Scientist: The surface this minibinder covers is an exposed strand, flanked by helices and loops, on a CAP domain-containing protein from Verrucomicrobiaceae.

The target is MKTIPCNLLLAAAGAMLLASCGPQLETSTVMMSSGPVSKTDGSLAGNIHAQVNTYRASKGKSALPRHEGLDRMAQQHSEFMRRNRGKFGGASGNLTHYGFEERALNAQHNMSMSNVAENVATCSGSYGSAANTLMGAWKGSSSHEKNIRGQWNATGIGVVVDADGTVFATQLFASENHSPMAMTERMRHF

The 66-residue starting binder is QNEPRTTPVKIDSISRNRIPGVFDEQGRPKYRIRPRFVLFRVTFEPDGSEPTYEPLETRKSERIVN

Predicted structure:
């Protein structure tokens, strides 16, 4: 006899008057959790995010949280590259930064993040550990590695795998930091 | 799995940075955009040792925008 409900009357009184909002909120929460199945599987984007933060910690930098807006833009850009693969000129035939200025302005306008950088990557053939491969390549380039260890507040990662196993990845980095020293330096140059 | 495997990996980075003290005629700030491309040959050894990353091509450019 251990499960006597403790004083049901109190819960009933509050719930009855305005609880209609409460159940609605819980239903909305359930609707929010009805998102894509990909959140229940291991994903390349999640793996890249973890490796970026591990690398950042090794360089004395704070972990970067993912931002939903940055994730959305990064995913959209990876899909754009996949959809148009082979159509970008020169040696970069599968990669582009097309639309980067629009992504940067979006971060500035909608997220108050005025500093933005972007890393993109693609690999073809075997990708049994594609996240490791892409991270190794990004760390092996000074400009990409500089973006990874930069002073940021948030990141977004989007990854797509094409039918033949080719991987396209985009990572955005953004910060809201408008250092007073950067403002002062600008004034000195005038 | 008893022989090395190679694969091409392409990466590109870009940043948009405020140029200190530089403005257009309307007083709007100017920014530097710096894309950087690398093509790697990545070699995986069958013994699971660290892959090697050989740069085959690099490209750099720069432009200034508002």
């Amino acid at each position: 006899m251990k499960t006597i409900p403790c004083n049901l009357l109190l819960a009933a009184a509050g719930a009855m008057l305005l609880a209609s909002c409460g159940p609605q909120l819980e239903t909305s929460t359930v609707m929010m959790s009805s998102g894509p199945v990909s959140k229940t599987d291991g994903s390349l984007a999640g793996n890249i995010h973890a490796q970026v933060n591990t690398y950042r910690a090794s360089k004395g930098k704070s972990a970067l949280p993912r931002h939903e807006g940055l994730d959305r833009m990064a995913q959209q850009h990876s899909e754009f590259m996949r959809r148009n693969r082979g159509k970008f000129g020169g040696a970069s035939g599968n990669l582009t930064h097309y639309g980067f200025e629009e992504r940067a302005l979006n971060a500035q306008h909608n997220m108050s993040m005025s500093n933005v950088a972007e890393n993109v990557a693609t690999c073809s053939g075997s990708y049994g550990s594609a996240a490791n491969t892409l991270m190794g390549a990004w760390k092996g380039s000074s400009s990409h590695e500089k973006n990874i260890r930069g002073q940021w507040n948030a990141t977004g990662i989007g990854v797509v795998v094409d039918a033949d196993g080719t991987v396209f990845a985009t990572q955005l980095f953004a910060s809201e930091n408008h250092s007073p020293m950067a403002m002062t330096e600008r004034m000195r140059h005038f | 799995q008893n022989e090395p495997r190679t694969t091409p990996v392409k990466i590109d980075s870009i940043s948009r940075n405020r140029i200190p003290g530089v403005f257009d005629e309307q007083g709007r700030p100017k920014y530097r955009i710096r894309p950087r491309f690398v093509l790697f040959r990545v070699t995986f050894e069958p013994d699971g040792s660290e892959p090697t990353y050989e740069p085959l091509e690099t490209r750099k450019s720069e432009r200034i925008v508002n």

How do they meet?

Colleague: The binder's first strand pairs its backbone with target Val116, Glu118, Val120 and Thr122. All structures and binding effects here come from computation, not measurement. Each round mutates the working design, the best binder so far, and is judged against it.

Scientist: Take Ile11Val with Arg36Gln. Ile11 sits against target Ala121, Ala137, Trp138 and His144, and Arg36 against target Ser143.

Colleague: Predicted binding is essentially unchanged, so neither is kept. Val11 retains those neighbors, while Gln36 hydrogen-bonds to target Ser141 and Ser143. The pocket seems to accept a smaller branched hydrophobe.

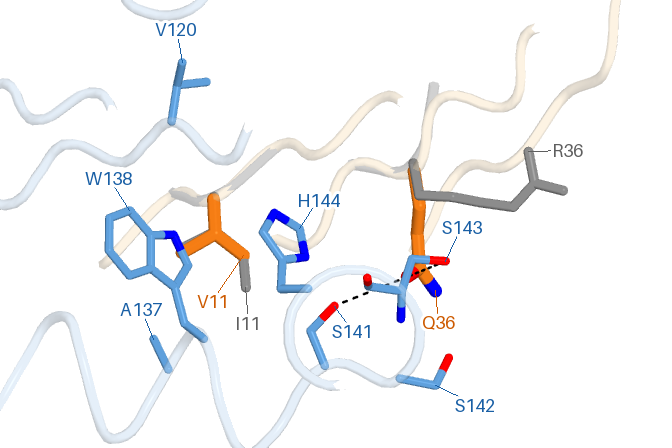
Ile11Val and Arg36Gln, with old side chains gray, new ones orange, and target residues including Trp138 and Ser143 blue. Dashes in these pictures mark polar contacts in a single prediction; the description keeps to bonds found in a majority of the models.

Scientist: What about Ile11Glu in that pocket, plus Glu57Asp, where the glutamate grazes target Ala91?

Colleague: A large predicted loss. No reliable binding arrangement emerges, plausibly because burying a charge in a mostly nonpolar pocket is costly.

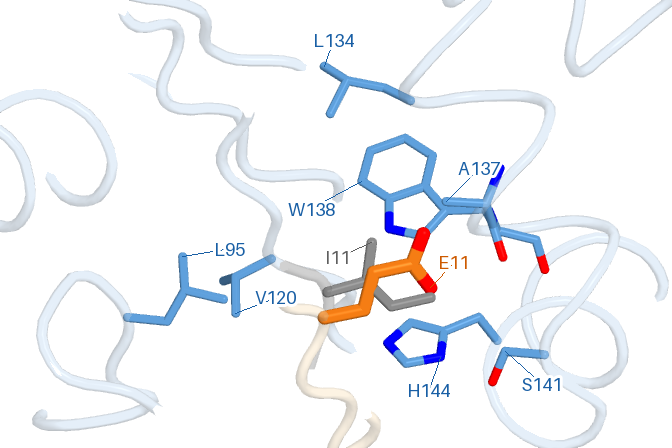
Ile11Glu beside target Ala137, Trp138 and His144.

Scientist: And Arg16Ile with Val42Leu? Arg16 lies against target Phe100 and pairs with target Val116; Val42 has no stable target contact.

Colleague: The predicted loss is large, and the binder cannot be placed with confidence. Arginine's reach may matter, though Val42Leu could also disturb the binder's fold.

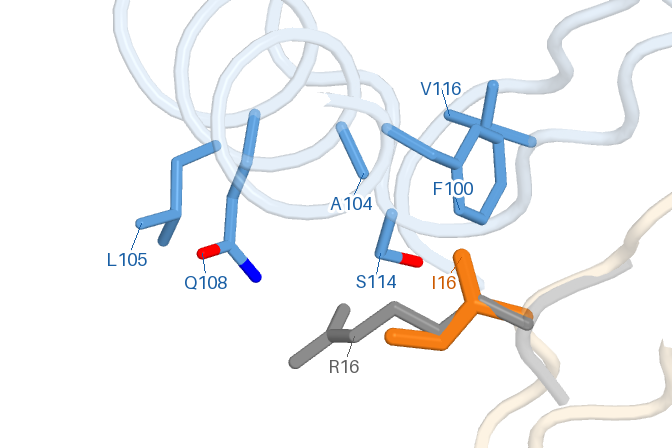
Arg16Ile near target Phe100 and Val116.

Scientist: Next, Ile11Leu in the pocket by target Trp138, and Arg18Trp, where the arginine has no regular partner.

Colleague: This brings a large predicted loss. Leu11 keeps the pocket contacts and Trp18 reaches target Asn115 and Pro180, but binder Ser13 loses its hydrogen bond to target Ser143. Leucine's different branching or tryptophan's bulk might strain the strand.

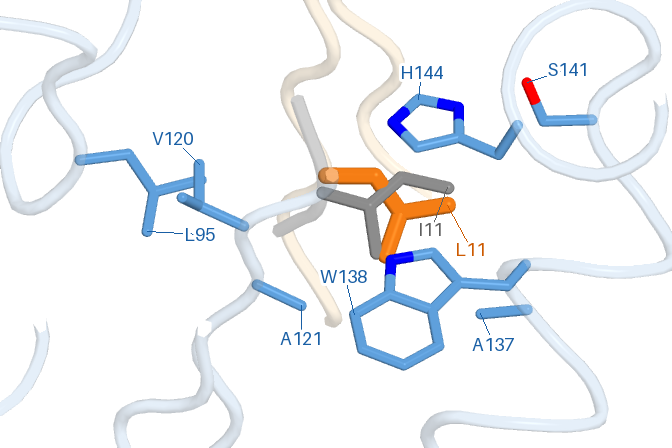
Ile11Leu among target Ala121, Ala137 and Trp138.

Scientist: How about Phe23Ser and Arg59Tyr? Phe23, in a loop, has no lasting target contact, and Arg59 just brushes target Ala91.

Colleague: They give a large predicted loss. Neither new residue engages the target, yet the binder shifts. Direct contacts don't explain this.

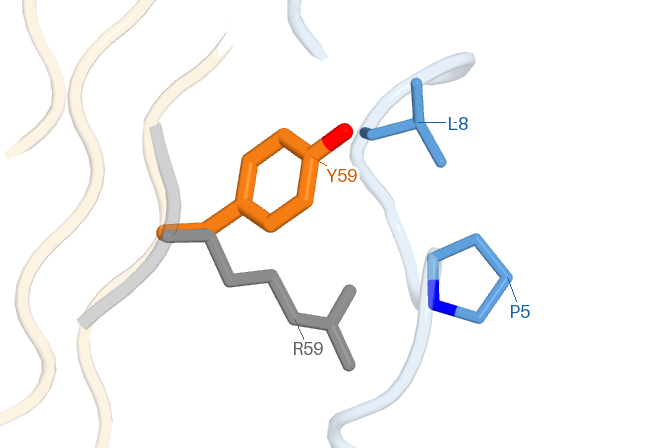
Arg59Tyr with target Pro5 and Leu8, the old binder overlaid on the new pose.

Scientist: Consider Val9Met, Lys10Leu and Asp12Asn. Val9 touches target Cys123, Lys10 meets target Ala91, Leu95 and Thr122, and Asp12 hydrogen-bonds to target His97 and His144.

Colleague: A large loss is predicted. The binder moves, Met9 turns to target Thr133, Leu134 and Ala137, and the other two positions lose hydrogen bonds to target Ala91 and both histidines. Those bonds may matter, but no mutation is isolated.

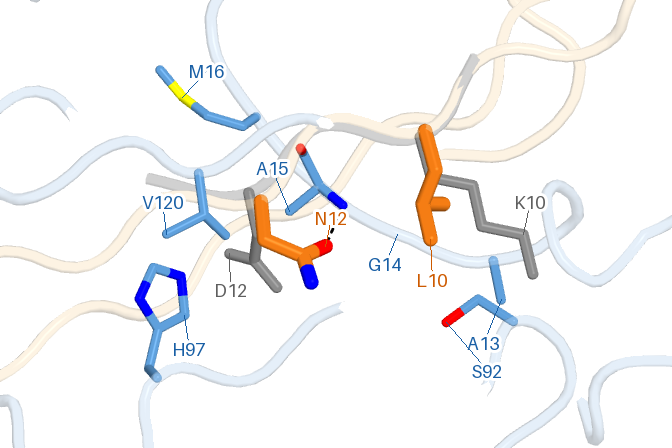
Asp12Asn and Lys10Leu with target Ser92, His97 and Val120, the old binder overlaid on the new pose.

Scientist: What of Thr7Asn and Pro8Asn? Thr7 skims target Ser124 and Gly125, and Pro8 skims target Cys123.

Colleague: That is a predicted loss, although Asn7 hydrogen-bonds to the backbone of target Ser124. Perhaps removing proline loosens the strand's beginning.

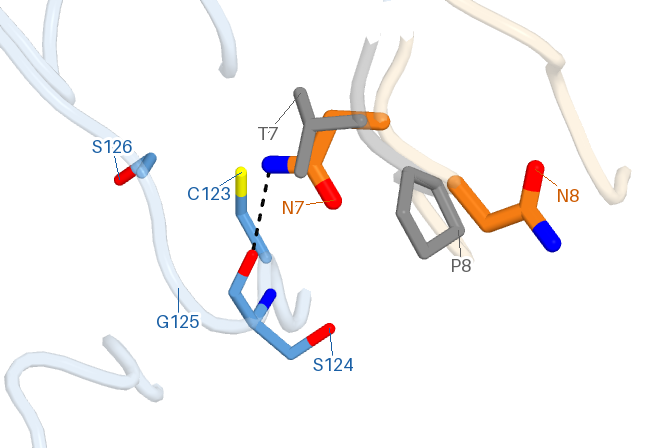
Thr7Asn and Pro8Asn beside target Cys123 and Ser124.

Scientist: Now Val9Leu, at the contact with target Cys123, and Phe23Arg, in the unengaged loop.

Colleague: The pair shows a large predicted loss. Leu9 trades that contact for target Thr133 and Ala137, and binder Asp12 and Ser13 lose backbone hydrogen bonds to target His144. A longer side chain may push the strand out of place.

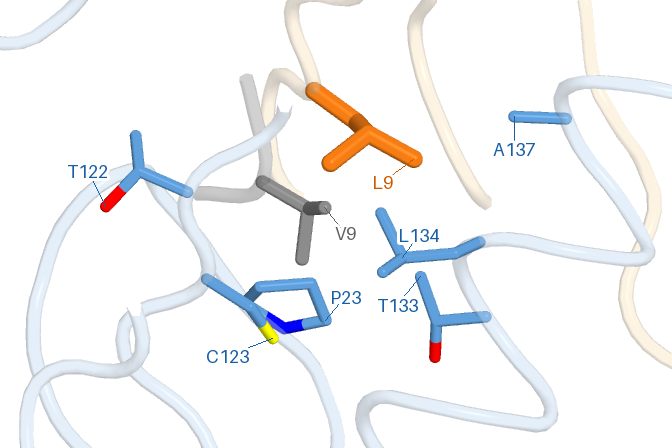
Val9Leu near target Cys123, Thr133 and Ala137.

Scientist: And Ile11Thr, Phe37Lys and Val65Met? Ile11 fills the pocket, Phe37 rests on target Ala91 and Ser92, and Val65 grazes target Glu101.

Colleague: Together they cause a large predicted loss, leaving no dependable pose. Making two hydrophobic contact residues polar is a likely cause.

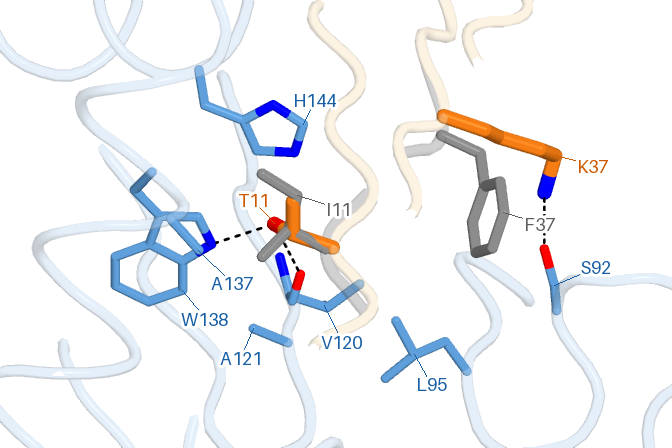
Ile11Thr and Phe37Lys with target Ser92, Ala137 and Trp138.

Scientist: Suppose the pocket mutation Ile11Glu comes with Pro35His, where the proline has no steady partner.

Colleague: The result is a predicted loss. Glu11 hydrogen-bonds to target His144 and His35 touches target His97, but position 11 gives up target Ala121 and Ala137. The polar bond apparently cannot replace nonpolar packing.

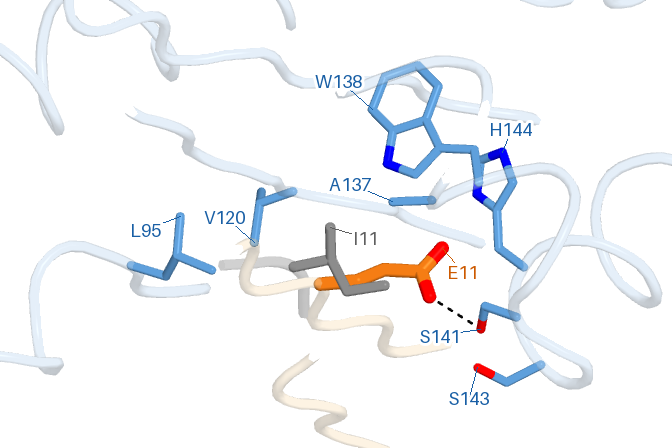
Ile11Glu near target Trp138, Ser143 and His144.

Scientist: What about Pro8Tyr and Val9Ile? Both original residues touch target Cys123, the proline only faintly.

Colleague: A loss is predicted. Ile9 adds target Thr133, Leu134 and Ala137, while Tyr8 stays marginal. Crowding at position 9, or the missing proline, may outweigh the extra packing.

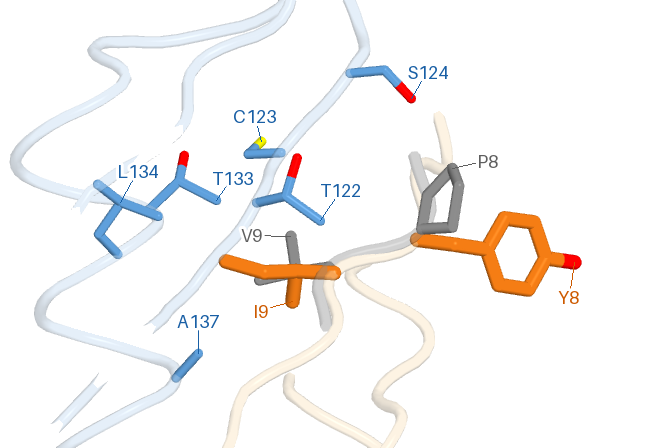
Val9Ile and Pro8Tyr beside target Cys123, Thr133 and Leu134.

Scientist: Take Arg16Ser and Phe37Gln, whose original side chains cover target Phe100 and target Ala91 and Ser92, respectively.

Colleague: The predicted loss is large, with no trustworthy placement. Both mutations remove packing surface, which could be the reason.

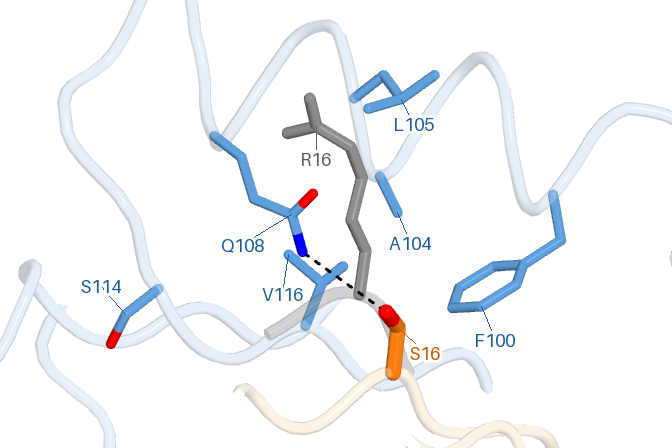
Arg16Ser near target Phe100, Ala104 and Val116.

Scientist: And Ser13Asn with Ile14Arg? Ser13 hydrogen-bonds to target Ser143; Ile14 lies on target His97, Phe100 and Glu118.

Colleague: They produce a predicted loss. Asn13 bonds to that serine's backbone instead, and Arg14 keeps backbone pairing with the glutamate but stops packing against it. Larger residues may fit poorly here.

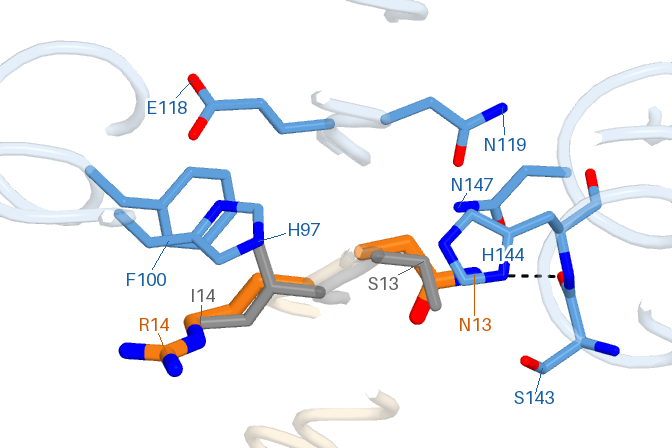
Ser13Asn and Ile14Arg among target His97, Glu118 and Ser143.

Scientist: Next are Asp12Ala, where the aspartate bonds to target His97, and Phe37Tyr, over target Ala91 and Ser92.

Colleague: Predicted binding stays about level, and the start remains the working design. Ala12 keeps backbone bonds to target Val120 and His144, while Tyr37 only brushes target Leu95. The aspartate's charge appears dispensable.

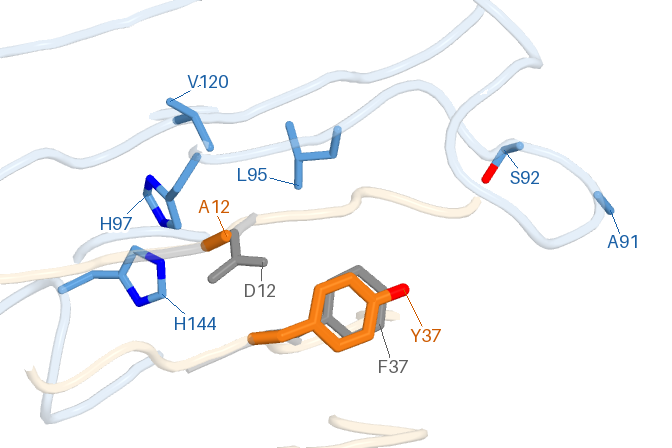
Asp12Ala and Phe37Tyr with target Leu95, His97 and Val120.

Scientist: How about Ile14Ser, Gly21Asp and Phe44His? Ile14 contacts target His97, Phe100 and Glu118, Gly21 has no stable partner, and Phe44 skims target Thr133.

Colleague: A large predicted loss follows. Without a reliable pose, contacts cannot tell us which mutation is responsible.

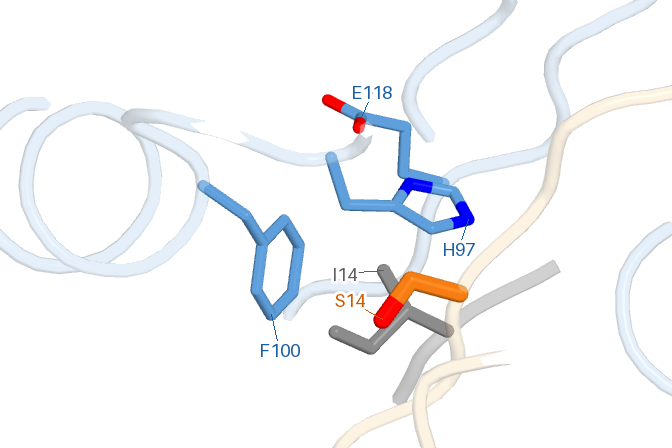
Ile14Ser by target His97, Phe100 and Glu118, the variant overlaid on the earlier pose.

Scientist: Consider Thr6Ser and Lys10Tyr. Thr6 has no lasting contact; Lys10 touches target Leu95 and Thr122 and bonds to target Ala91's backbone.

Colleague: This is a predicted gain, and both enter the working design. Tyr10 gives up that bond but adds target Ser92 and Gly93, and binder Tyr53 bonds to target Thr133's backbone. The broad ring may suit this target loop, though Ser6, still unengaged, could contribute indirectly.

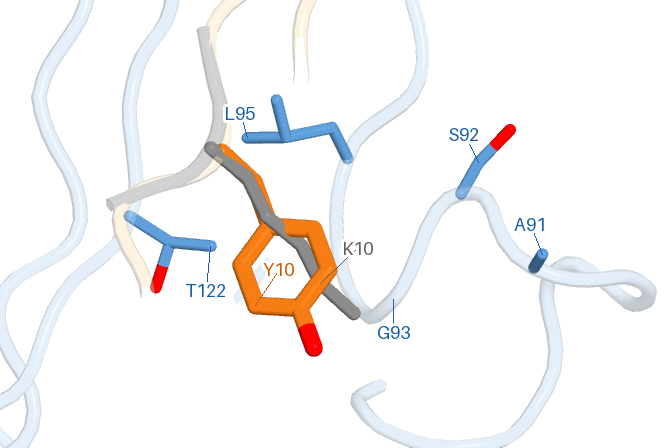
Lys10Tyr beside target Ser92, Gly93, Leu95 and Thr122.

Scientist: What about Ile14Ser with Asn17Ile? Ile14 now rests on target His97 and Phe100, and Asn17 hardly reaches target Asn115.

Colleague: A gain is predicted, so both carry forward. Ser14 keeps those contacts and its pairing with target Glu118, while Ile17 settles against target Asn115 and Trp152. That added hydrophobic packing may help, and serine at 14 is evidently tolerable in this setting.

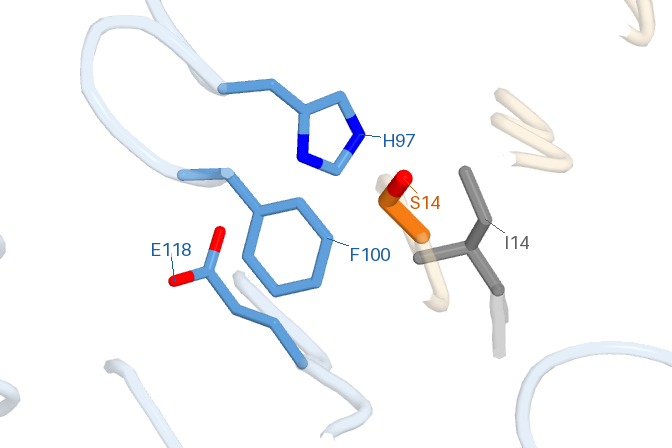
Ile14Ser with target His97, Phe100 and Glu118.

Scientist: And Asp12Ser, Pro35Gln and Arg59Glu? Asp12 now hydrogen-bonds to target Thr96 and His97; the other two lack steady contacts.

Colleague: They yield a predicted gain, and all are kept. Ser12 retains the bond to target His97, Gln35 leans on the same histidine, and Glu59 stays unengaged. Enclosing the histidine with neutral polar groups may help, but the credit cannot be divided.

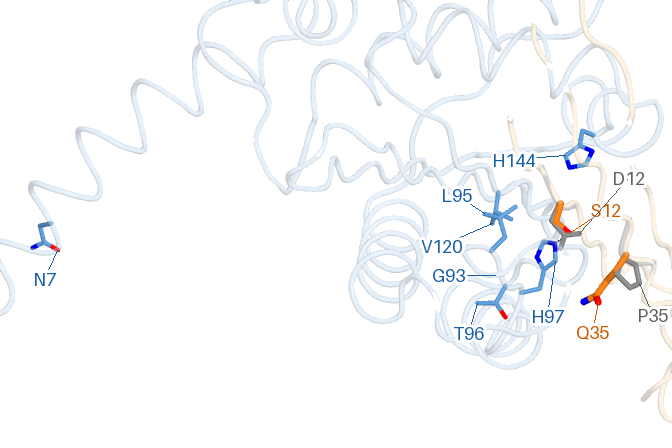
Asp12Ser and Pro35Gln near target Thr96, His97 and His144.

Scientist: Which design is best overall?

Colleague: This last one, a large predicted gain over the start. It carries Thr6Ser, Lys10Tyr, Asp12Ser, Ile14Ser, Asn17Ile, Pro35Gln and Arg59Glu.

Its sequence is QNEPRSTPVYISSSSRIRIPGVFDEQGRPKYRIRQRFVLFRVTFEPDGSEPTYEPLETEKSERIVN

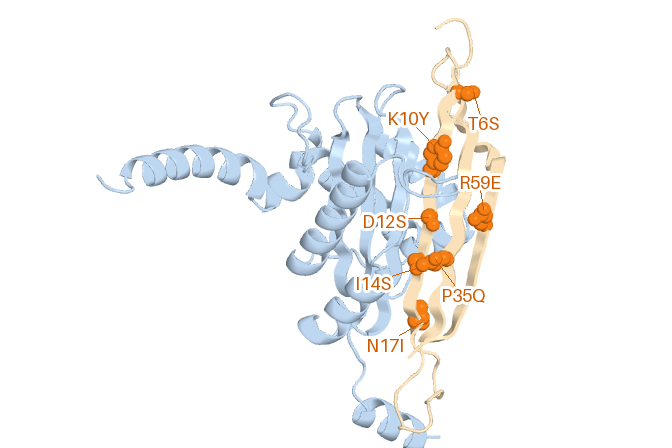
The final complex, with the target pale blue, the binder pale orange and changed side chains as orange spheres.

Scientist: So what does this target want from a binder?

Colleague: The predictions favor a strand whose positions 10, 12, 14 and 16 pair with the target's backbone. Along it, they favor valine at 9, tyrosine at 10, isoleucine or valine at 11 in the pocket by target Trp138, small residues such as serine at 12 through 14, arginine at 16 over target Phe100, and isoleucine at 17 beside target Trp152. Binder Gln35, Phe37, Phe40 and Tyr53 cover the flanks, and binder Arg63 forms a salt bridge with target Glu101.

They disfavor polar residues or leucine at 11, extra bulk at 9, replacing binder Pro8 or Arg16, and losing the ring at 37. Since the mutations come in groups, each preference remains an inference.